# Fitting a minibinder to an antibiotic biosynthesis monooxygenase

How can one small protein satisfy backbone hydrogen bonds, greasy side chains and scattered charges all at once? That was the problem posed by this site on an antibiotic biosynthesis monooxygenase from Pseudonocardiaceae.

Here was our target: MPHSFGQVQELLKATPCVALERMLLTVTDDKGGTAVVFVAWIEFADRAAAREFKRVEDIHGTGDITPLSGSLLQVRDVPFTALNYDSDLVDGVTVVIAEAENVAGGFTAEYLDDIAAVAVRTPRP

And here was the starting binder, 69 residues long: RRLDDPPRLTWAELGPYQRLRPDRGRVEPVPPAASARDLQAFAELFAERYGLEARFDPRTGSWIVGEPQ

Here is the predicted structure of the unmutated complex.
């Protein structure tokens, strides 16, 4: 099964990545709000391929890397909509993406954006 | 940009990280120690962004981000 969909999937078929890592975590605040955070690292053979992938991925509605299932963290699956999203190009050839979504409500879009901006800086596992 | 209330970061059970090697057609799990390091890094980066402190709570196994003690 492919780990991607949409135009992002077509790009990866044409220019395969060298490696893909995916991570899922939860963030809970002191008011009982819970967010789920998805992070992916996509390594390419060269910088041009990484830059092109980031360009396509950053465009809303082009598809995405498929998140890990929330059942692994005993939370319900939530749709990742890329509304609270960040990305970076690291080490010249690796694209990092991060997305944050409410599971239990309570996090504002601004706060979810901040969570994604921090998560995108997480070191590659 | 400070949070109204310090968040409590919870190290919930992290799903296995997956490494896909398309040139070799393999998926390899990432060891649990790598996921613990990433959760710590996330907590520390979050604390740094907002001038807060990250500390590990061994009673719960969670990282807490909040005002310095």
């Amino acid at each position: 099964m492919p780990h991607s969909f949409g135009q992002v999937q077509e790009l990866l078929k044409a220019t395969p990545c060298v490696a893909l890592e995916r991570m899922l975590l939860t963030v809970t605040d002191d008011k009982g709000g819970t967010a789920v955070v998805f992070v992916a690292w996509i390594e390419f053979a060269d910088r041009a391929a990484a830059r092109e992938f980031k360009r396509v991925e950053d465009i809303h509605g082009t598809g995405d890397i498929t998140p890990l299932s929330g059942s692994l963290l005993q939370v319900r699956d939530v749709p990742f909509t890329a509304l609270n999203y960040d990305s970076d190009l690291v080490d010249g050839v690796t694209v990092v993406i991060a997305e944050a979504e409410n599971v239990a409500g309570g996090f504002t879009a601004e706060y979810l954006d901040d969570i994604a901006a921090v998560a995108v800086r997480t070191p590659r596992p | 940009r400070r949070l109204d209330d310090p968040p409590r970061l919870t190290w919930a059970e992290l799903g296995p990280y997956q490494r896909l090697r398309p040139d070799r057609g393999r998926v390899e799990p990432v060891p649990p120690a790598a996921s613990a390091r990433d959760l710590q890094a996330f907590a520390e980066l979050f604390a740094e962004r907002y001038g807060l402190e990250a500390r590990f709570d061994p009673r719960t196994g969670s990282w807490i981000v909040g005002e310095p003690q």

Every structure and outcome here reflected a model's prediction, not a laboratory measurement. Each candidate carried replacements in the binder and was compared with the parent sequence, the best design up to that point.

## Glutamine in place of Asp5, histidine in place of Leu9

This pair probably made no difference to binding. Loop residue 5 escaped repulsion from target Asp30 but lost its salt bridge to target Lys31. Strand residue 9 traded packing on target Val27 for packing and backbone bonding with Asp30, so gains and losses may have cancelled.

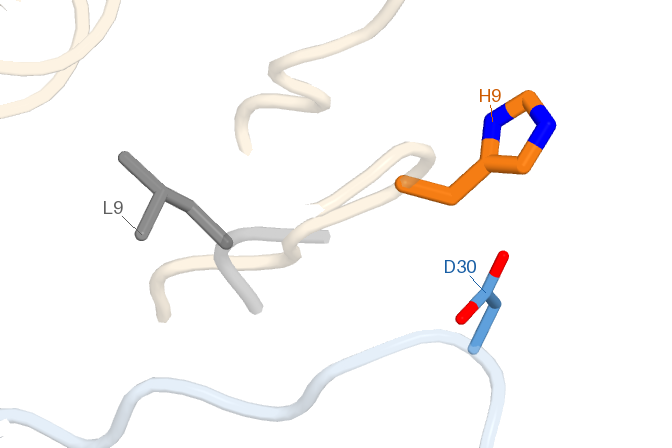
Histidine (orange) in place of Leu9 (gray) beside target Asp30 (blue), with the old binder laid onto the new pose. The close-ups each come from a single predicted structure, whose polar contacts are dashed; some don't hold up in repeat predictions, and the text doesn't count them.

## Lysine in place of Leu3, isoleucine in place of Leu20

In this model, these replacements appeared to leave binding no better or worse. Loop residue 3 let go of target Tyr111, while Ile20 kept its strand's backbone bond to the target's own Leu20 and added packing there.

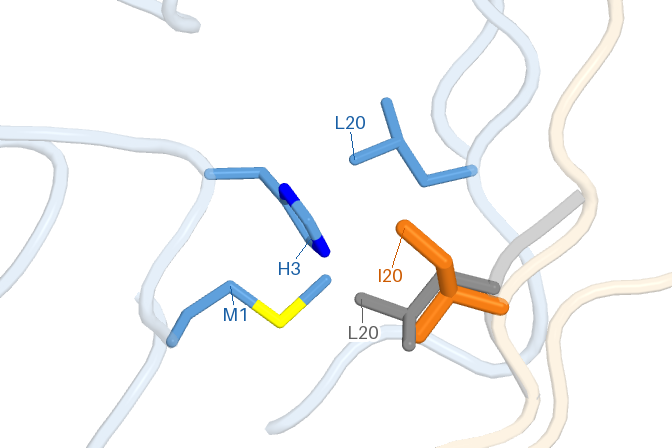
Isoleucine in place of Leu20, with target Met1, His3 and Leu20.

## Isoleucine in place of Leu3, phenylalanine in place of Pro16

Predicted engagement of the target persisted essentially unchanged. Both loop positions stayed nonpolar and kept their respective target partners, Tyr111 and Leu72.

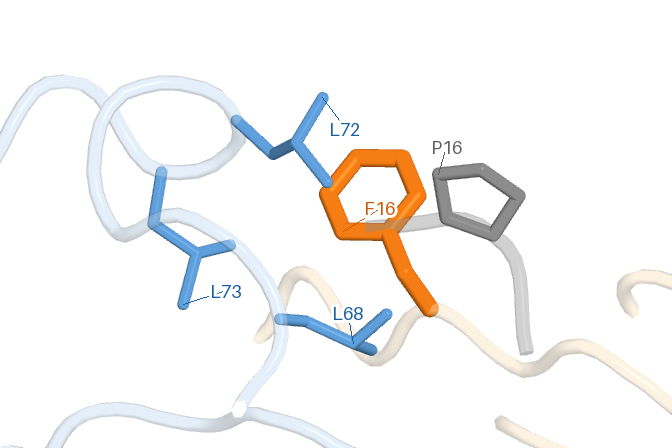
Phenylalanine in place of Pro16, with target Leu68, Leu72 and Leu73.

## Histidine in place of Asp38, glutamate in place of Tyr50

These helix replacements probably had no net effect on binding. His38 reached beyond target Met23 to Trp41 and the target's tail. Glu50, however, exchanged a hydrogen bond to target Asp114 for charge repulsion, perhaps offsetting that gain.

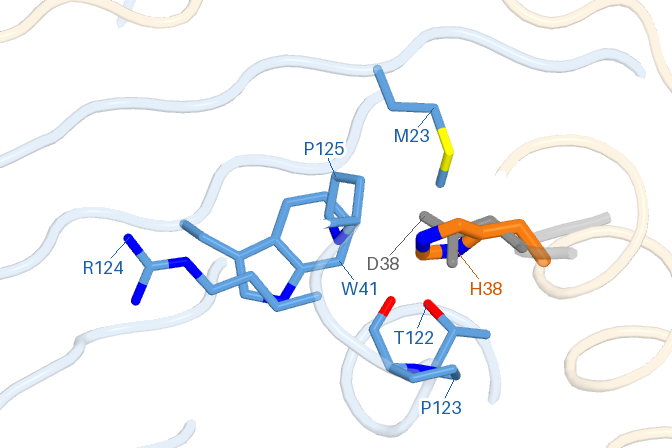
Histidine in place of Asp38, with target Met23, Trp41 and Thr122 through Pro125.

## Threonine in place of Leu20

Threonine appeared to leave modelled binding where it was. It added a hydrogen bond to target His3 and, like leucine and isoleucine, kept the strand's backbone bond, which may have mattered more than the side chain.

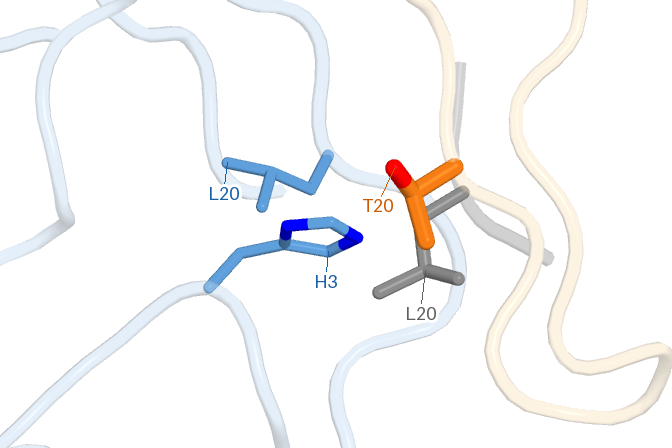
Threonine in place of Leu20, with target His3 and Leu20.

## Phenylalanine in place of Ala12, tryptophan in place of Phe42

Predicted engagement waned, and the binder could not be placed reliably. Ala12, on a strand, had touched target Leu73, while helical Phe42 had nestled among target Leu25, Val27, Ile115, Val118 and Ala119. Either enlargement might have caused crowding.

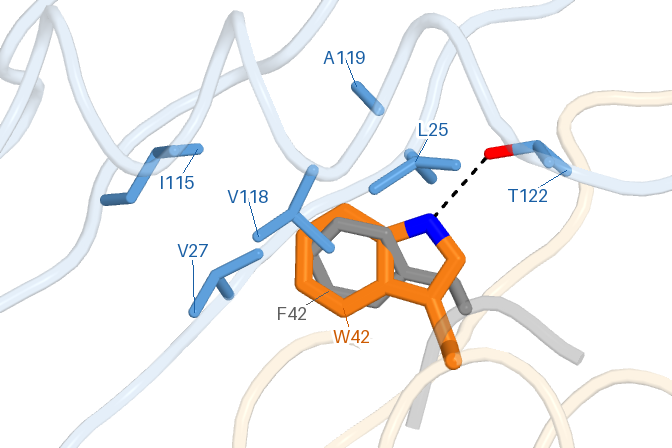
Tryptophan in place of Phe42, with target Leu25, Val27, Ile115 and Val118.

## Glutamine in place of Arg8

This replacement probably impaired binding, and no dependable pose emerged. Loop residue Arg8 had bonded to target Thr28 only through its backbone, so the contacts did not explain the loss.

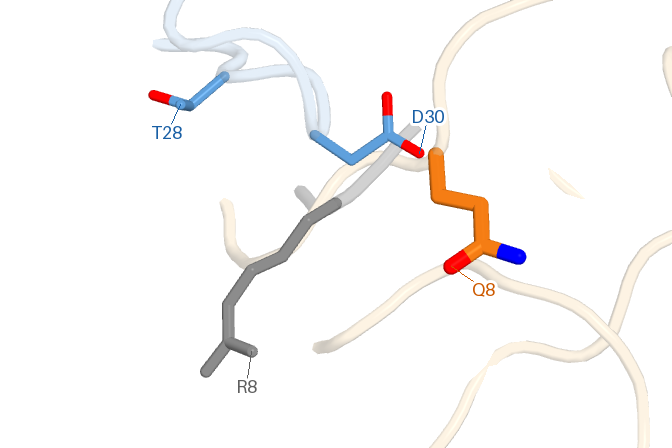
Glutamine in place of Arg8, laid onto the earlier pose beside target Thr28 and Asp30.

## Glutamate in place of Gln18

In this model, glutamate seemed to leave the binder neither better nor worse. The strand's hydrogen bond to target Arg22 became a salt bridge, whose attraction may only have repaid the cost of shedding water.

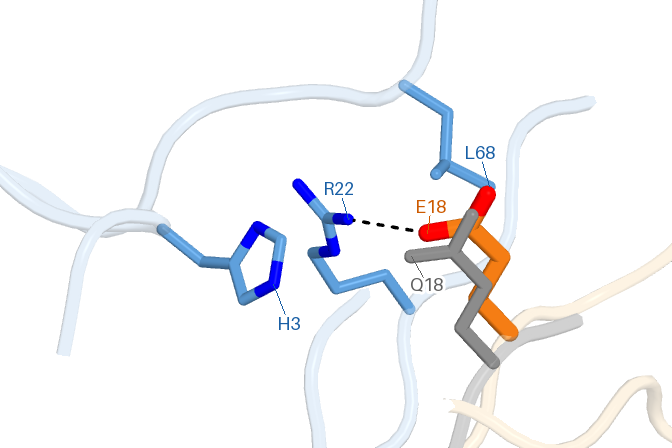
Glutamate in place of Gln18, with target His3, Arg22 and Leu68.

## Glutamate in place of Ala41, isoleucine in place of Phe42

Computed engagement weakened, leaving the pose uncertain. A charge may have been unwelcome where Ala41 had met target Pro123, or branched isoleucine may have suited the helix poorly.

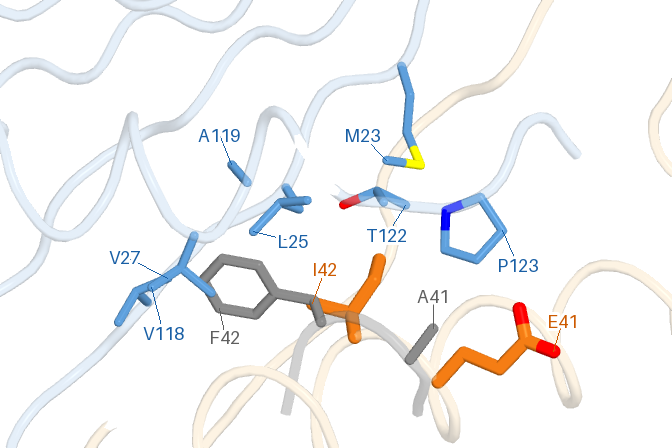
Isoleucine in place of Phe42 and glutamate in place of Ala41, with target Leu25, Val27, Val118 and Pro123.

## Lysine in place of Leu3, histidine in place of Arg49

Together these probably made no difference to binding. Residue 3 again lost target Tyr111, and helix residue 49 kept target Val118 but gave up its salt bridge to target Asp114. Rearranged backbone bonds to target Thr28 and Asp30 may have compensated.

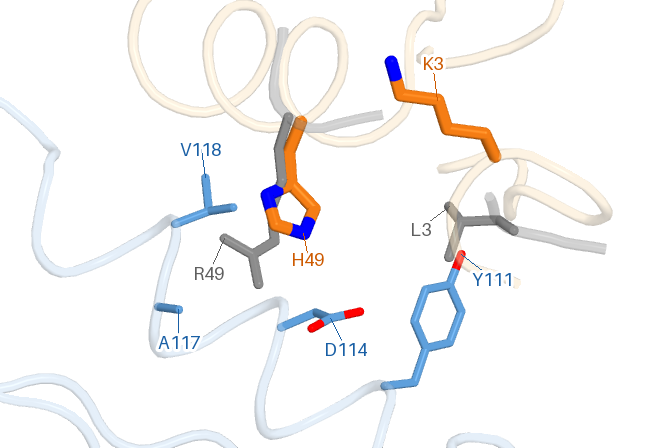
Histidine in place of Arg49 and lysine in place of Leu3, with target Tyr111, Asp114 and Val118.

## Leucine in place of Phe42, lysine in place of Arg49

In this model, the pair appeared to leave the binder worse off, with no trustworthy placement. Both replacements were chemically conservative, yet either might have disturbed the helix's hold around target Val118 and Asp114.

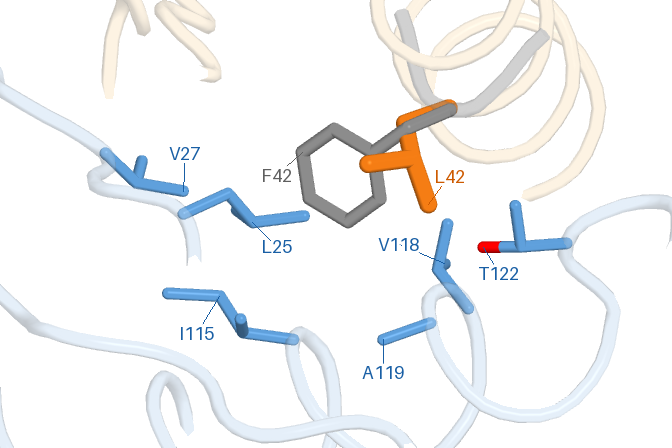
Leucine in place of Phe42, with target Leu25, Val27, Ile115 and Val118.

## Alanine in place of Ser35, valine in place of Asp38

Predicted engagement intensified, and this candidate became the parent sequence. Helix residue 35 had no steady contact before or after, while Val38 kept target Met23 and added target Pro125. Those nonpolar neighbors plausibly preferred valine to a charge, although the two replacements were never separated. Binder Thr10 also took over backbone bonding to target Thr28.

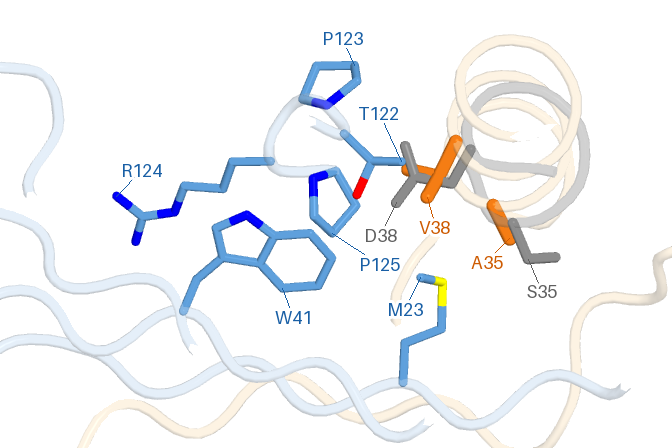
Valine in place of Asp38 and alanine in place of Ser35, with target Met23, Trp41 and Pro125.

## Tyrosine in place of Gly15, valine in place of Asp23

These loop replacements probably left binding as it was. Tyr15 lost glycine's backbone bond to target Leu24 and merely brushed nearby leucines, while residue 23 lost a faint touch on target Val18. Why this cost so little was unclear.

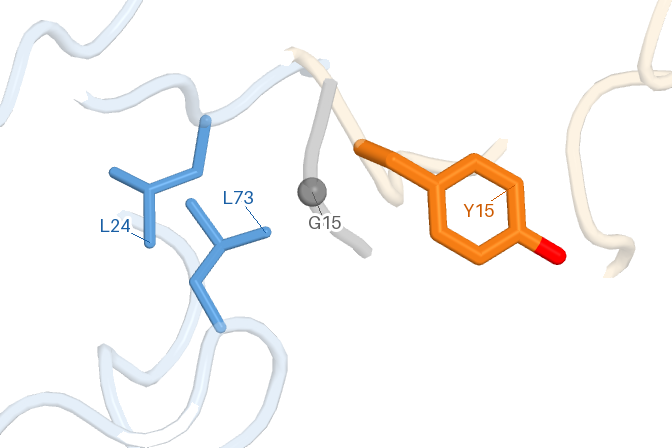
Tyrosine in place of Gly15, with target Leu24 and Leu73.

## Isoleucine in place of Val30

In this model, isoleucine appeared to leave the binder far better at binding, and it was carried forward. Valine had only grazed target Pro125 from its loop, whereas isoleucine rested against both that proline and target Glu21. One extra carbon may have filled a gap between the target's strand and tail.

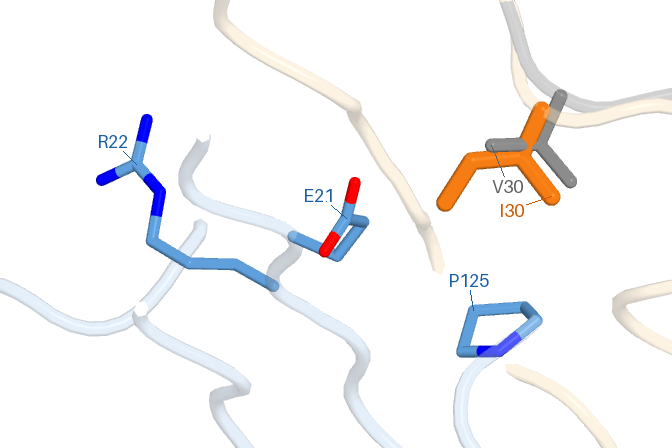
Isoleucine in place of Val30, with target Glu21, Arg22 and Pro125.

## Glutamine in place of Tyr17, alanine in place of Phe42

Computed engagement strengthened, giving us a new parent sequence. Loop residue Gln17 stayed against target Met23 and added a hydrogen bond to the backbone of target Leu24. Ala42 surrendered nearly all of phenylalanine's packing, while binder Arg1 gained salt bridges to target Glu110 and Asp114. Alanine may have let the helix settle, or the polar gains may have outweighed its cost.

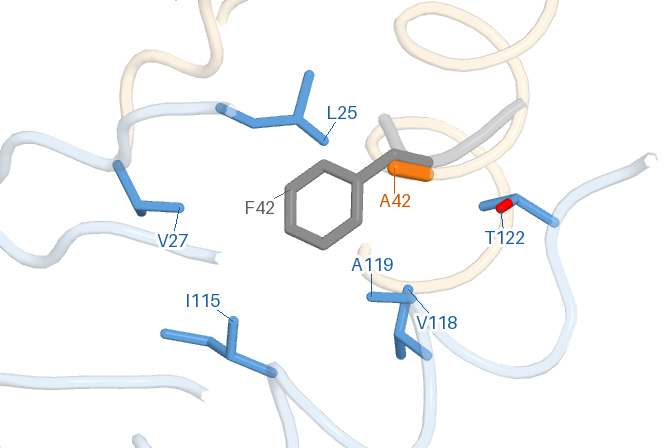
Alanine in place of Phe42, with target Leu25, Val118 and Thr122.

## Leucine in place of Ala35, leucine in place of Phe46

These helix replacements probably impaired binding. Residue 35, by now touching target Met23, kept that contact. Residue 46 retained target Val118 but lost target Tyr111 and Ile115, suggesting that the ring's reach had mattered.

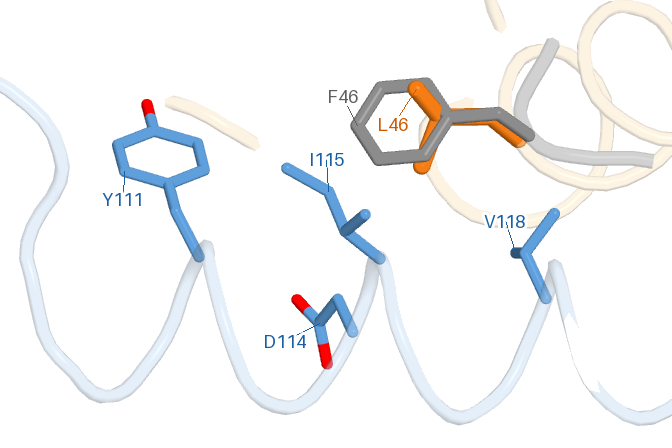
Leucine in place of Phe46, with target Tyr111, Ile115 and Val118.

## Lysine in place of Leu9, alanine in place of Val38

In this model, the pair appeared to make a poorer binder, and the pose shifted. Lys9 abandoned leucine's packing on target Val27, Asp29 and Phe107. Ala38 kept target Pro125 but lost target Met23, Trp41 and Thr122. Either loss could have been responsible.

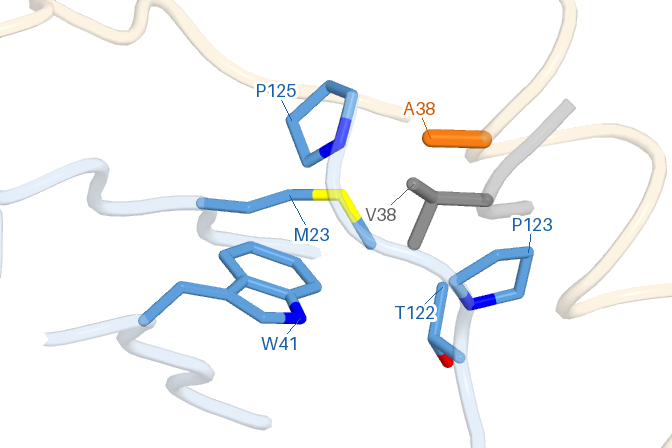
Alanine in place of Val38, with target Met23, Trp41, Thr122 and Pro125.

## Glutamate in place of Gln18, threonine in place of Val38

Predicted engagement waned. Glu18 again formed a salt bridge with target Arg22, while Thr38 lost target Trp41 and Thr122. Because glutamate had been harmless in an earlier parent sequence, suspicion fell on threonine's hydroxyl in this largely nonpolar patch.

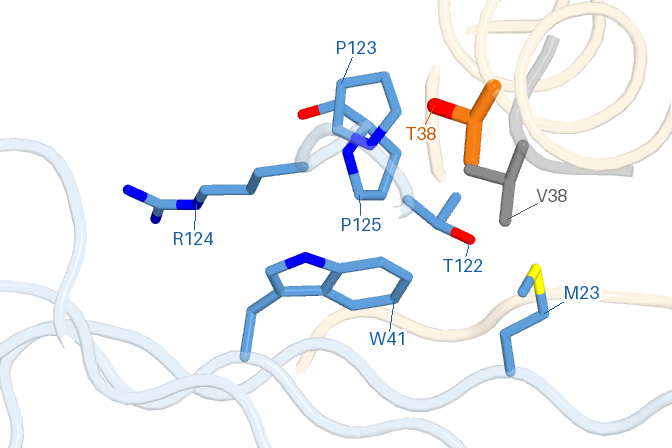
Threonine in place of Val38, with target Met23, Trp41, Thr122 and Pro125.

## Arginine in place of Glu13

This charge reversal probably impaired binding. The strand residue went from skimming target Leu24 and Leu25 to lying against target Met23. Meanwhile, binder Gln17 lost its bond to target Leu24, and binder Arg1 its bridge to target Asp114, so the harm may have been indirect.

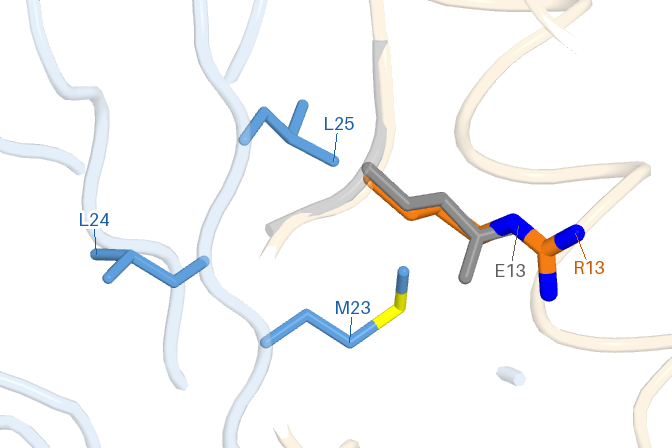
Arginine in place of Glu13, with target Met23, Leu24 and Leu25.

## What the predictions favored

The best candidate carried Gln17, Ile30, Ala35, Val38 and Ala42. It had a confidently predicted interface and ranked far above the start.

Its sequence was: RRLDDPPRLTWAELGPQQRLRPDRGRVEPIPPAAAARVLQAAAELFAERYGLEARFDPRTGSWIVGEPQ

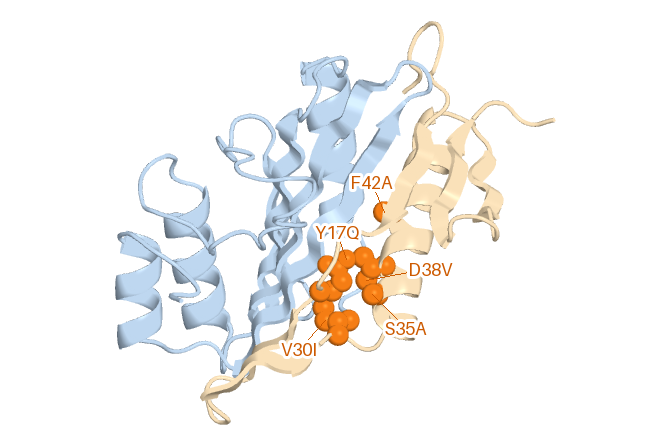
The final complex, with the target pale blue, the binder pale orange and side chains differing from the start as orange spheres.

So what did this target want? The predictions favored backbone pairing along its Leu20 to Asp30 stretch, with latitude in the side chains at binder positions 18 and 20. They also favored nonpolar packing near target Met23 and Pro125. Isoleucine at binder position 30 had the clearest support, while the case for valine at 38 rested on paired replacements.

Paired evidence likewise pointed to leucine at binder position 9, a hydrogen-bonding glutamine at 17, and an aromatic ring at 46 against the target's helix. Position 42 accepted alanine, whereas candidates bearing tryptophan, isoleucine or leucine there fared worse, each alongside another change. Finally, the predictions argued against glutamine at 8, arginine at 13, and a smaller or more polar substitute for valine at 38.